Q: What chemical problem does this site pose for a binder?

A: The target, a DUF3168 domain-containing protein from Bacillota, offers a surface made largely of strands, where greasy and aromatic side chains lie among polar and charged ones. A binder has to cover the greasy patches while finding partners for the polar groups it shields from water. The structures and outcomes discussed here all come from computation, with nothing measured.

Q: The target sequence, possibly one domain of the protein, is: MIDINAEAEKSLGDVKCKAVFQYPKNFNNLPIISYYTVTECGGFYADNGESIQDGHIQIDIWAEIPKECSDLAAEVNEVMTKDSWVREMSMDVPENDKKIYHKTMRFQKYFTL

The starting 64-residue minibinder is: STLYERLEEAAERAARERGYPSIKVYPLFFLRGRWRLNAIFFDKDDDPHPYETNQDGKVYRLVR

This is the structural model for those sequences.
């Protein structure tokens, strides 16, 4: 069984930005990225594919400048695509603090066991 | 009520049932044939737990 969070952390290693698991404790030092595995509809379906595991990951990006947020999203997309992840979704997420720009992204990858 | 309002309400109800005092809700998005709403449930220590609801009324934890 592949540790999808560990694989995502490894793929993000070349991104020039702090990356934290799941969600930041605070937003005092932007930009920041989070990552975590996404379980589809109850989460157990991947185990019956014996030689292939289907991994889904969510990456969230927060920045104080819109261009910085979009540039980080492009960098994330580049490193994830280089590691054979396929982008499933990307969207802007409104924040109550108007000085914070937030983008959420989902990636998928098949892993050979 | 709109789909957004229904899914937001489902997330709020799920958080209450699970003992989470607050949530943050993301916009709707369409993925793999379903409309979905991502939500972060915050526990009493302000620690985050990501969840998702979908148009079928399912609510599930995203991490692990």
């Amino acid at each position: 069984m592949i540790d999808i969070n560990a694989e995502a952390e490894k793929s993000l290693g070349d991104v020039k930005c702090k990356a934290v698991f799941q969600y930041p404790k605070n937003f005092n030092n932007l930009p920041i990225i989070s990552y975590y595995t996404v379980t589809e509809c109850g989460g157990f379906y991947a185990d019956n594919g014996e030689s292939i595991q289907d991994g889904h990951i969510q990456i969230d990006i927060w920045a104080e400048i819109p261009k910085e947020c979009s540039d980080l999203a492009a960098e994330v997309n580049e490193v994830m695509t280089k590691d054979s992840w396929v982008r499933e979704m990307s969207m802007d997420v409104p924040e109550n603090d108007k000085k914070i720009y937030h983008k959420t992204m989902r990636f998928q990858k098949y892993f050979t066991l | 009520s709109t789909l957004y309002e229904r899914l937001e309400e489902a997330a709020e109800r799920a958080a209450r049932e699970r003992g989470y005092p607050s949530i943050k809700v993301y916009p709707l998005f369409f993925l793999r044939g379903r409309w979905r709403l991502n939500a972060i449930f915050f526990d009493k220590d302000d620690d985050p737990h990501p969840y998702e609801t979908n148009q079928d009324g399912k609510v599930y934890r995203l991490v692990r």

What happens with Y26W in the binder?

A: The modelled interface improves, and this variant becomes the running best. In the binder's first strand, Tyr26 rests against target Val93 and His102. Trp26 keeps both, adds packing against Met91 and Thr104, and hydrogen-bonds to Asp60 and Thr104. The indole probably suits this mixed patch because it combines a broad ring with an NH donor. Elsewhere, binder Lys24 gains contact with target Tyr23 and binder Asn38 a hydrogen bond to target Tyr36, while binder Val63 leaves target Gln22.

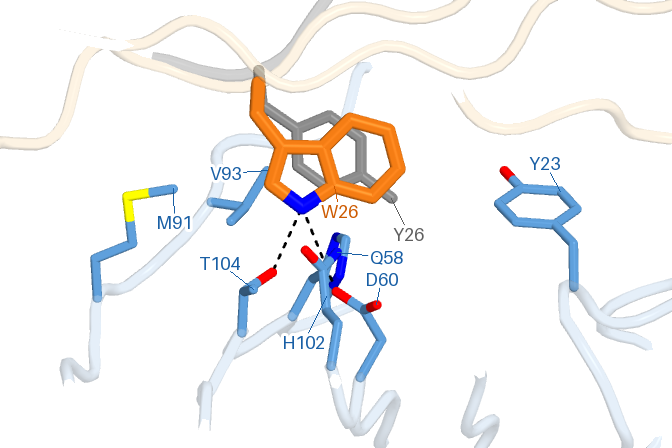
Y26W, with the old side chain in gray, the new one in orange, and target residues including Asp60, Met91 and Thr104 in blue. Throughout, dashed lines are the polar contacts of just the one model drawn; the text follows the consensus of the predictions, so the two can differ.

Q: With Trp26 in place, what does I40T do?

A: It is predicted to be very damaging. Binder Ile40, in the third strand, only grazes target Tyr23 and Tyr36, yet the variant cannot be placed reliably on the target. Such light contacts do not explain so large a loss.

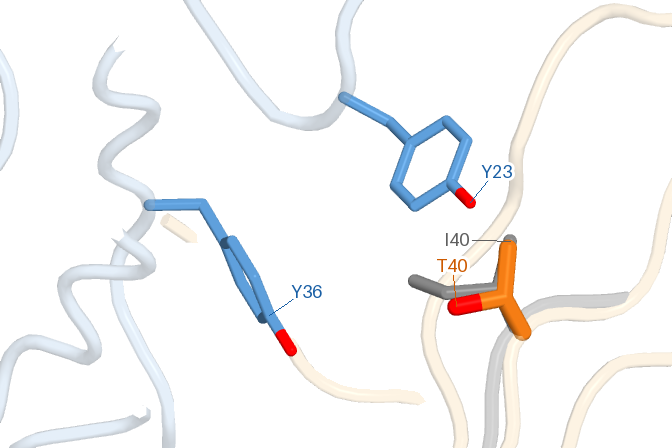
I40T, overlaid on the earlier pose beside target Tyr23 and Tyr36.

Q: And P27W?

A: The modelled interface deteriorates sharply. Binder Pro27 sits in a loop against target Met91, Val93 and Pro94, and with tryptophan there, no dependable complex emerges. Proline is compact and restricts the backbone, so the mutation may crowd the site or loosen the loop beside Trp26.

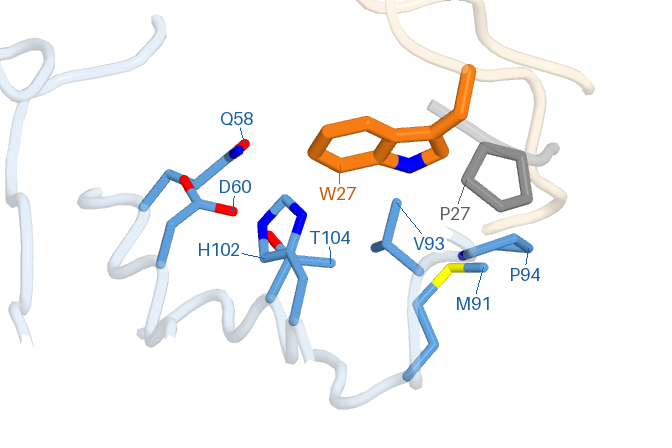
P27W near target Met91, Val93 and Pro94.

Q: What about L28F, R32P, F42L and V63K together?

A: That combination is expected to hurt badly, and its binding arrangement is uncertain. It removes binder Arg32, which forms salt bridges with target Glu40 and Glu88 and both touches and hydrogen-bonds to His56. It also takes the ring of binder Phe42 away from target Tyr23. Binder Leu28 and Val63 have only glancing contacts to lose, but no single mutation can be blamed.

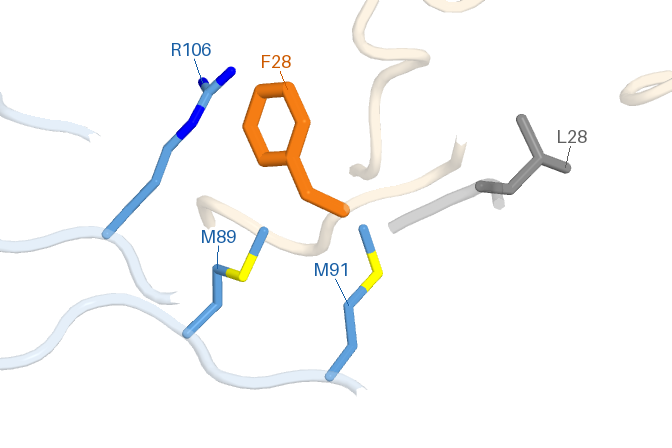
L28F, overlaid on the earlier pose near target Met89, Met91 and Arg106.

Q: How does W26V with D46K fare?

A: The pair is predicted to be severely damaging, leaving no convincing fit. Valine has neither the reach of the indole nor its donor for target Asp60 and Thr104. Binder Asp46 makes no lasting contact with the target, so position 26 is the likelier cause.

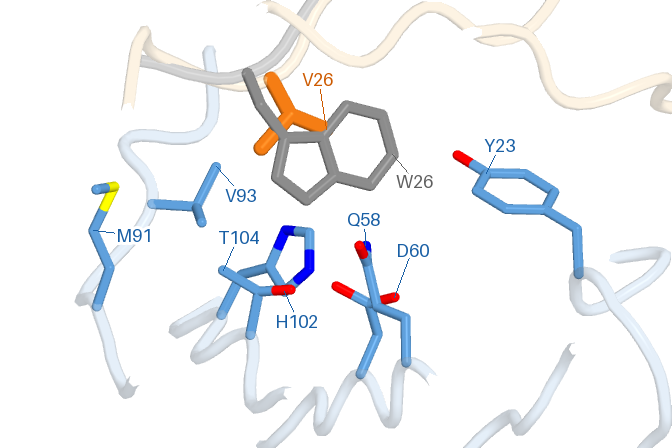
W26V among target Asp60, Val93, His102 and Thr104.

Q: What comes of K24M, F42R, L62F and R64T?

A: The modelled interface deteriorates greatly. In the running best, binder Lys24 pairs with target Glu95 and, like binder Phe42, leans on target Tyr23. Binder Leu62 meets target Val38, and binder Arg64 just brushes target Asn5. Methionine cannot keep the salt bridge, and the other mutations alter shape or charge, but the variant has no trustworthy placement to show which matters.

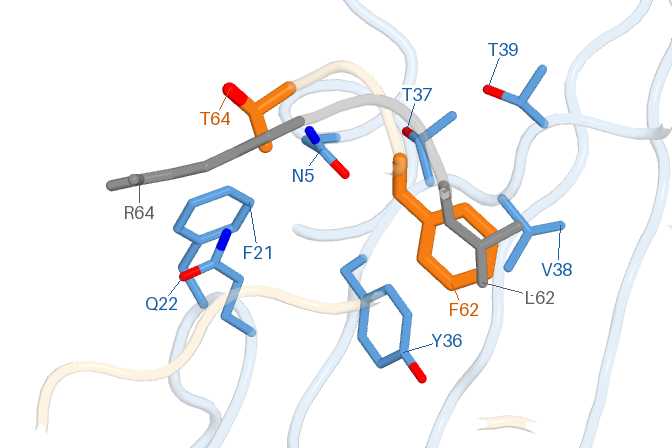
L62F and R64T near target Asn5, Tyr36 and Val38.

Q: Suppose the mutations are K24R, R32K, N38Y and I40T?

A: They are expected to hurt a great deal, with no settled position on the target. Binder positions 24 and 32 stay positive, but bulky tyrosine replaces Asn38, whose amide hydrogen-bonds to target Tyr36 and Gln58. Since I40T is already very damaging alone, this variant says little about the other three.

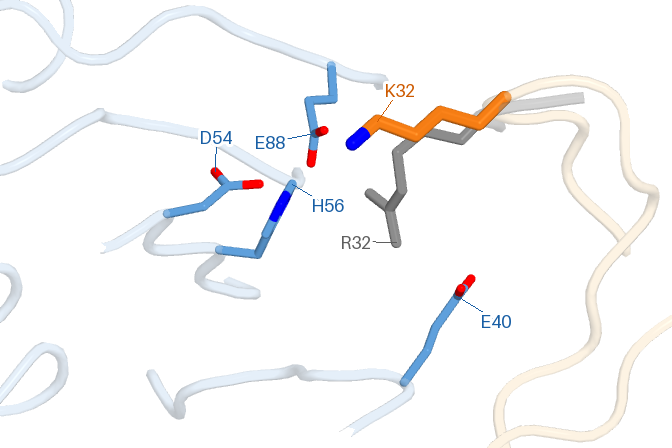
R32K, overlaid on the earlier pose near target Glu40, His56 and Glu88.

Q: What is the prediction for W26G with N38V?

A: It is predicted to be highly damaging, and the complex is left unresolved. Glycine removes the ring that covers target Met91, Val93 and His102, while valine cannot reproduce the amide's hydrogen bonds to target Tyr36 and Gln58. Either loss could contribute.

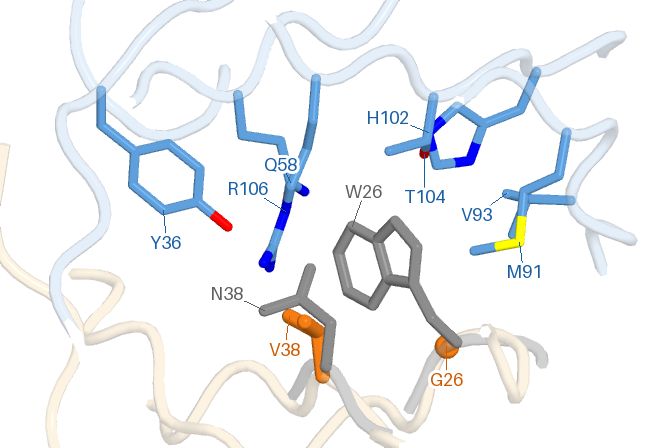
W26G and N38V, overlaid on the earlier pose near target Tyr36, Gln58 and Val93.

Q: And W26E with N38Q at the same positions?

A: Again the modelled interface deteriorates steeply, with no clear docking. Glutamate would put a negative charge near target Asp60, where tryptophan donates a hydrogen bond. Glutamine keeps an amide, though its extra length may misalign it with target Tyr36 and Gln58.

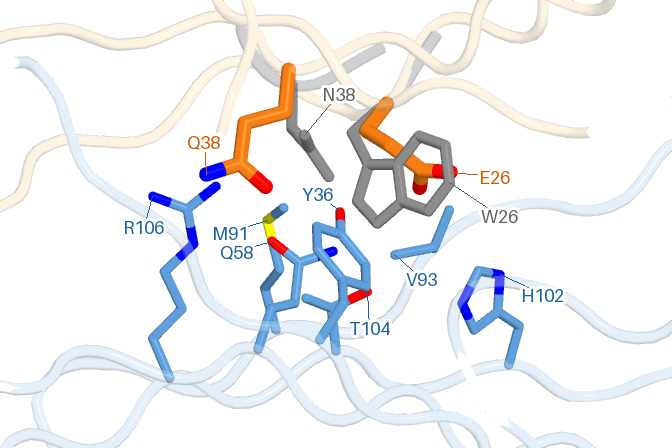
W26E and N38Q, overlaid on the earlier pose near target Tyr36, Gln58 and Thr104.

Q: What do K58R and V63G do?

A: They are expected to help greatly, and both join Trp26 in the running best. Binder Lys58, in the fifth strand, has no steady partner, whereas Arg58 forms a salt bridge with target Glu40. In the binder's tail, Val63 only skims target Thr37 and Thr39, but Gly63 makes a backbone-to-backbone hydrogen bond with Thr37. Removing the branched side chain plausibly lets the main chain approach, though this variant cannot divide the credit.

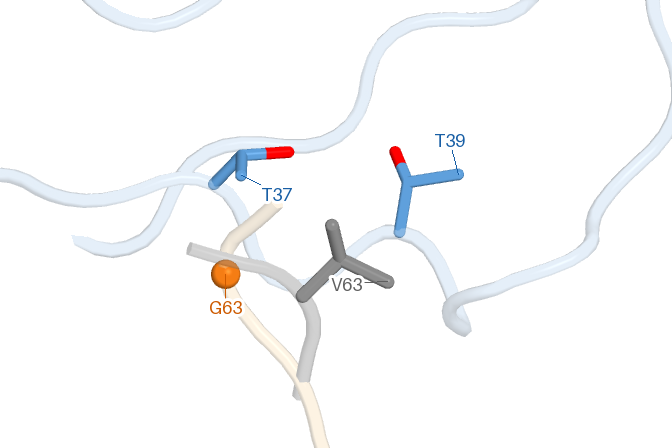
V63G beside target Thr37 and Thr39.

Q: From there, what about P27F and F29Q?

A: This pair is predicted to be very damaging and yields no reliable complex. Binder Pro27 again gives way to a large ring at target Met91, Val93 and Pro94. Binder Phe29, in the second strand, lies against target Met89, Met91 and Arg106. Methionines pack well against aromatic rings, so polar glutamine is probably a poor substitute.

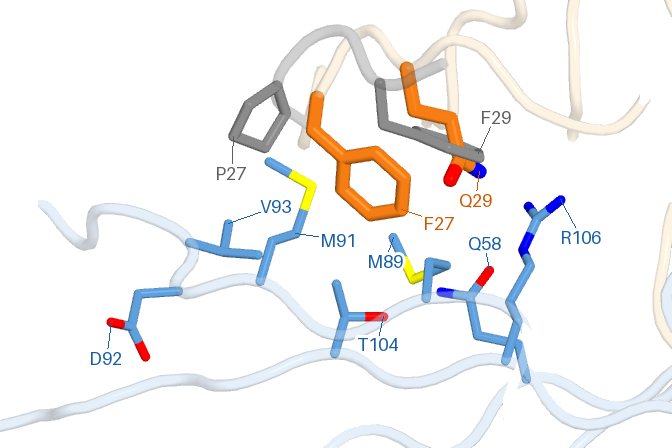
P27F and F29Q near target Met89, Met91, Val93 and Arg106.

Q: How about F29V, L31K, F42Y and L62A?

A: The modelled interface deteriorates markedly, and the binder's placement becomes doubtful. Valine shrinks the side chain covering the target methionines, and alanine shortens the one reaching target Val38. Binder Leu31 and Phe42 ordinarily touch target Glu88 and Tyr23, respectively. Lysine might attract that glutamate, but lost packing could outweigh any such benefit.

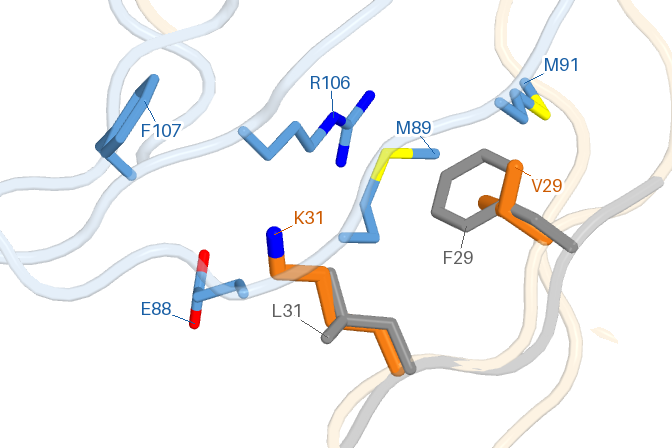
F29V and L31K, overlaid on the earlier pose near target Glu88, Met89 and Met91.

Q: What does R58H do alone?

A: It is predicted to be tolerated, with little overall change, so the running best keeps Arg58. His58 loses the salt bridge to target Glu40, and binder Tyr60 also leaves that residue, while binder Leu62 gains target Tyr36. The bridge therefore looks dispensable, which points indirectly to Gly63 as the main source of the earlier gain.

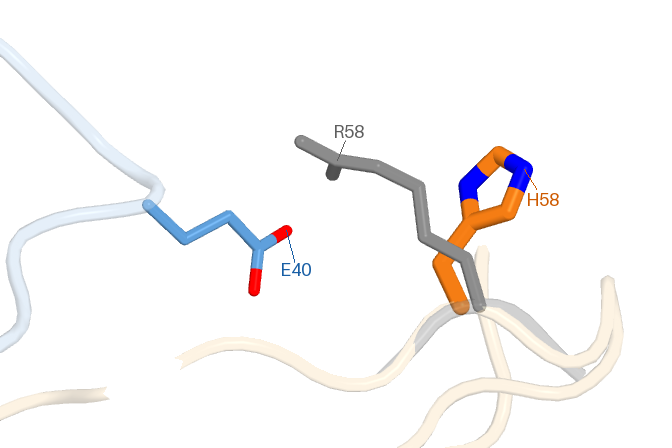
R58H beside target Glu40.

Q: And E8K, F41M, D47E and R64Q?

A: The set is predicted to be advantageous, and all four enter the running best. None of the new side chains holds a steady target contact. Binder Glu8 and Phe41 have none to lose, but the salt bridge from binder Asp47 to target Lys25 disappears, as does the contact of binder Arg64 with target Cys41. Binder Ile40 shifts from target Tyr23 to Tyr36, which binder Leu62 now touches too. That repacking may help, although the contacts do not clearly explain the gain.

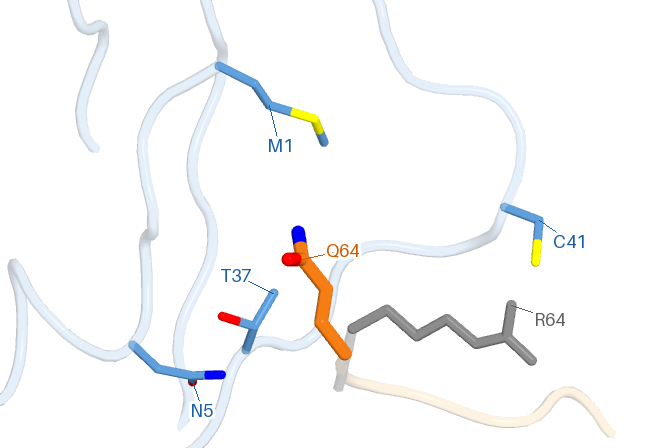
R64Q near target Met1, Asn5, Thr37 and Cys41.

Q: What happens when W26E is paired with N38L?

A: It is expected to hurt severely, with no credible bound arrangement. By now binder Trp26 touches target Tyr23, Asp60, Met91, Val93, His102 and Thr104, a patch that glutamate is unlikely to cover. Leucine also lacks the polar groups that link binder Asn38 to target Tyr36 and Gln58.

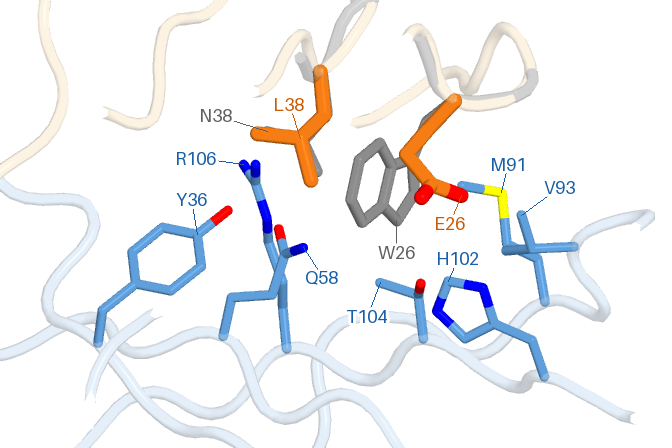
W26E and N38L, overlaid on the earlier pose near target Tyr36, Gln58 and His102.

Q: What about W26L by itself?

A: The modelled interface deteriorates sharply. Of the tryptophan's target partners, Leu26 keeps only Val93, and the hydrogen bonds to Asp60 and Thr104 vanish. Binder Lys24 and Ile40 also lose target Tyr23 and Tyr36, respectively. New salt bridges from binder Arg32 and Arg36 to target Glu40 do not compensate, and Arg36 comes close to the similarly charged target Arg106. Greasiness alone appears insufficient at position 26.

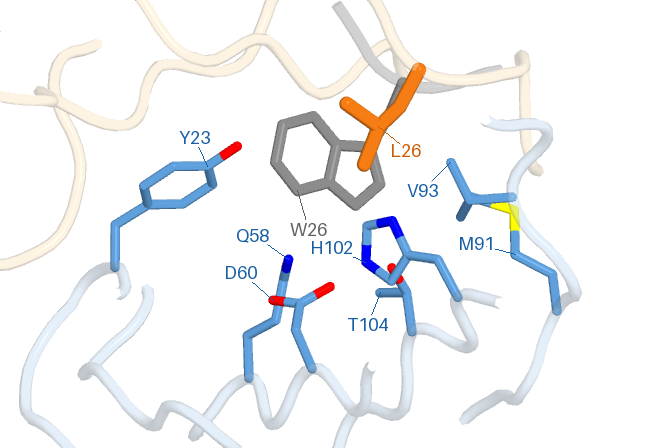
W26L among target Asp60, Met91, Val93 and Thr104.

Q: Which design is best overall?

A: The one carrying E8K, Y26W, F41M, D47E, K58R, V63G and R64Q, whose modelled interface is confidently placed and greatly improved over the start. Its sequence is: STLYERLKEAAERAARERGYPSIKVWPLFFLRGRWRLNAIMFDKDDEPHPYETNQDGRVYRLGQ

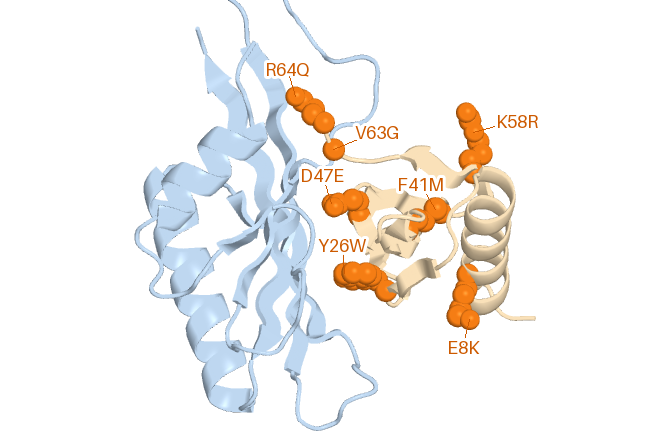
The final complex, with the target in pale blue, the binder in pale orange and side chains that differ from the start as orange spheres.

Q: So what does this target want from a binder?

A: The predictions favor tryptophan at binder position 26, covering the patch around target Met91, Val93 and His102 while hydrogen-bonding to Asp60 and Thr104. They also favor compact Pro27 beside it, Ile40 over threonine near target Tyr36, and probably Gly63, whose backbone pairs with target Thr37.

The best model also has an aromatic Phe29 on the target methionines, Asn38's short amide at target Tyr36 and Gln58, a positive Lys24 by target Glu95, Phe42 on target Tyr23 and Leu62 on target Val38. These change only in combinations, so their individual importance is less certain, and the salt bridge from binder position 58 seems optional. The predictions argue against smaller or acidic residues at 26, large rings at 27, and disturbing several packing side chains at once.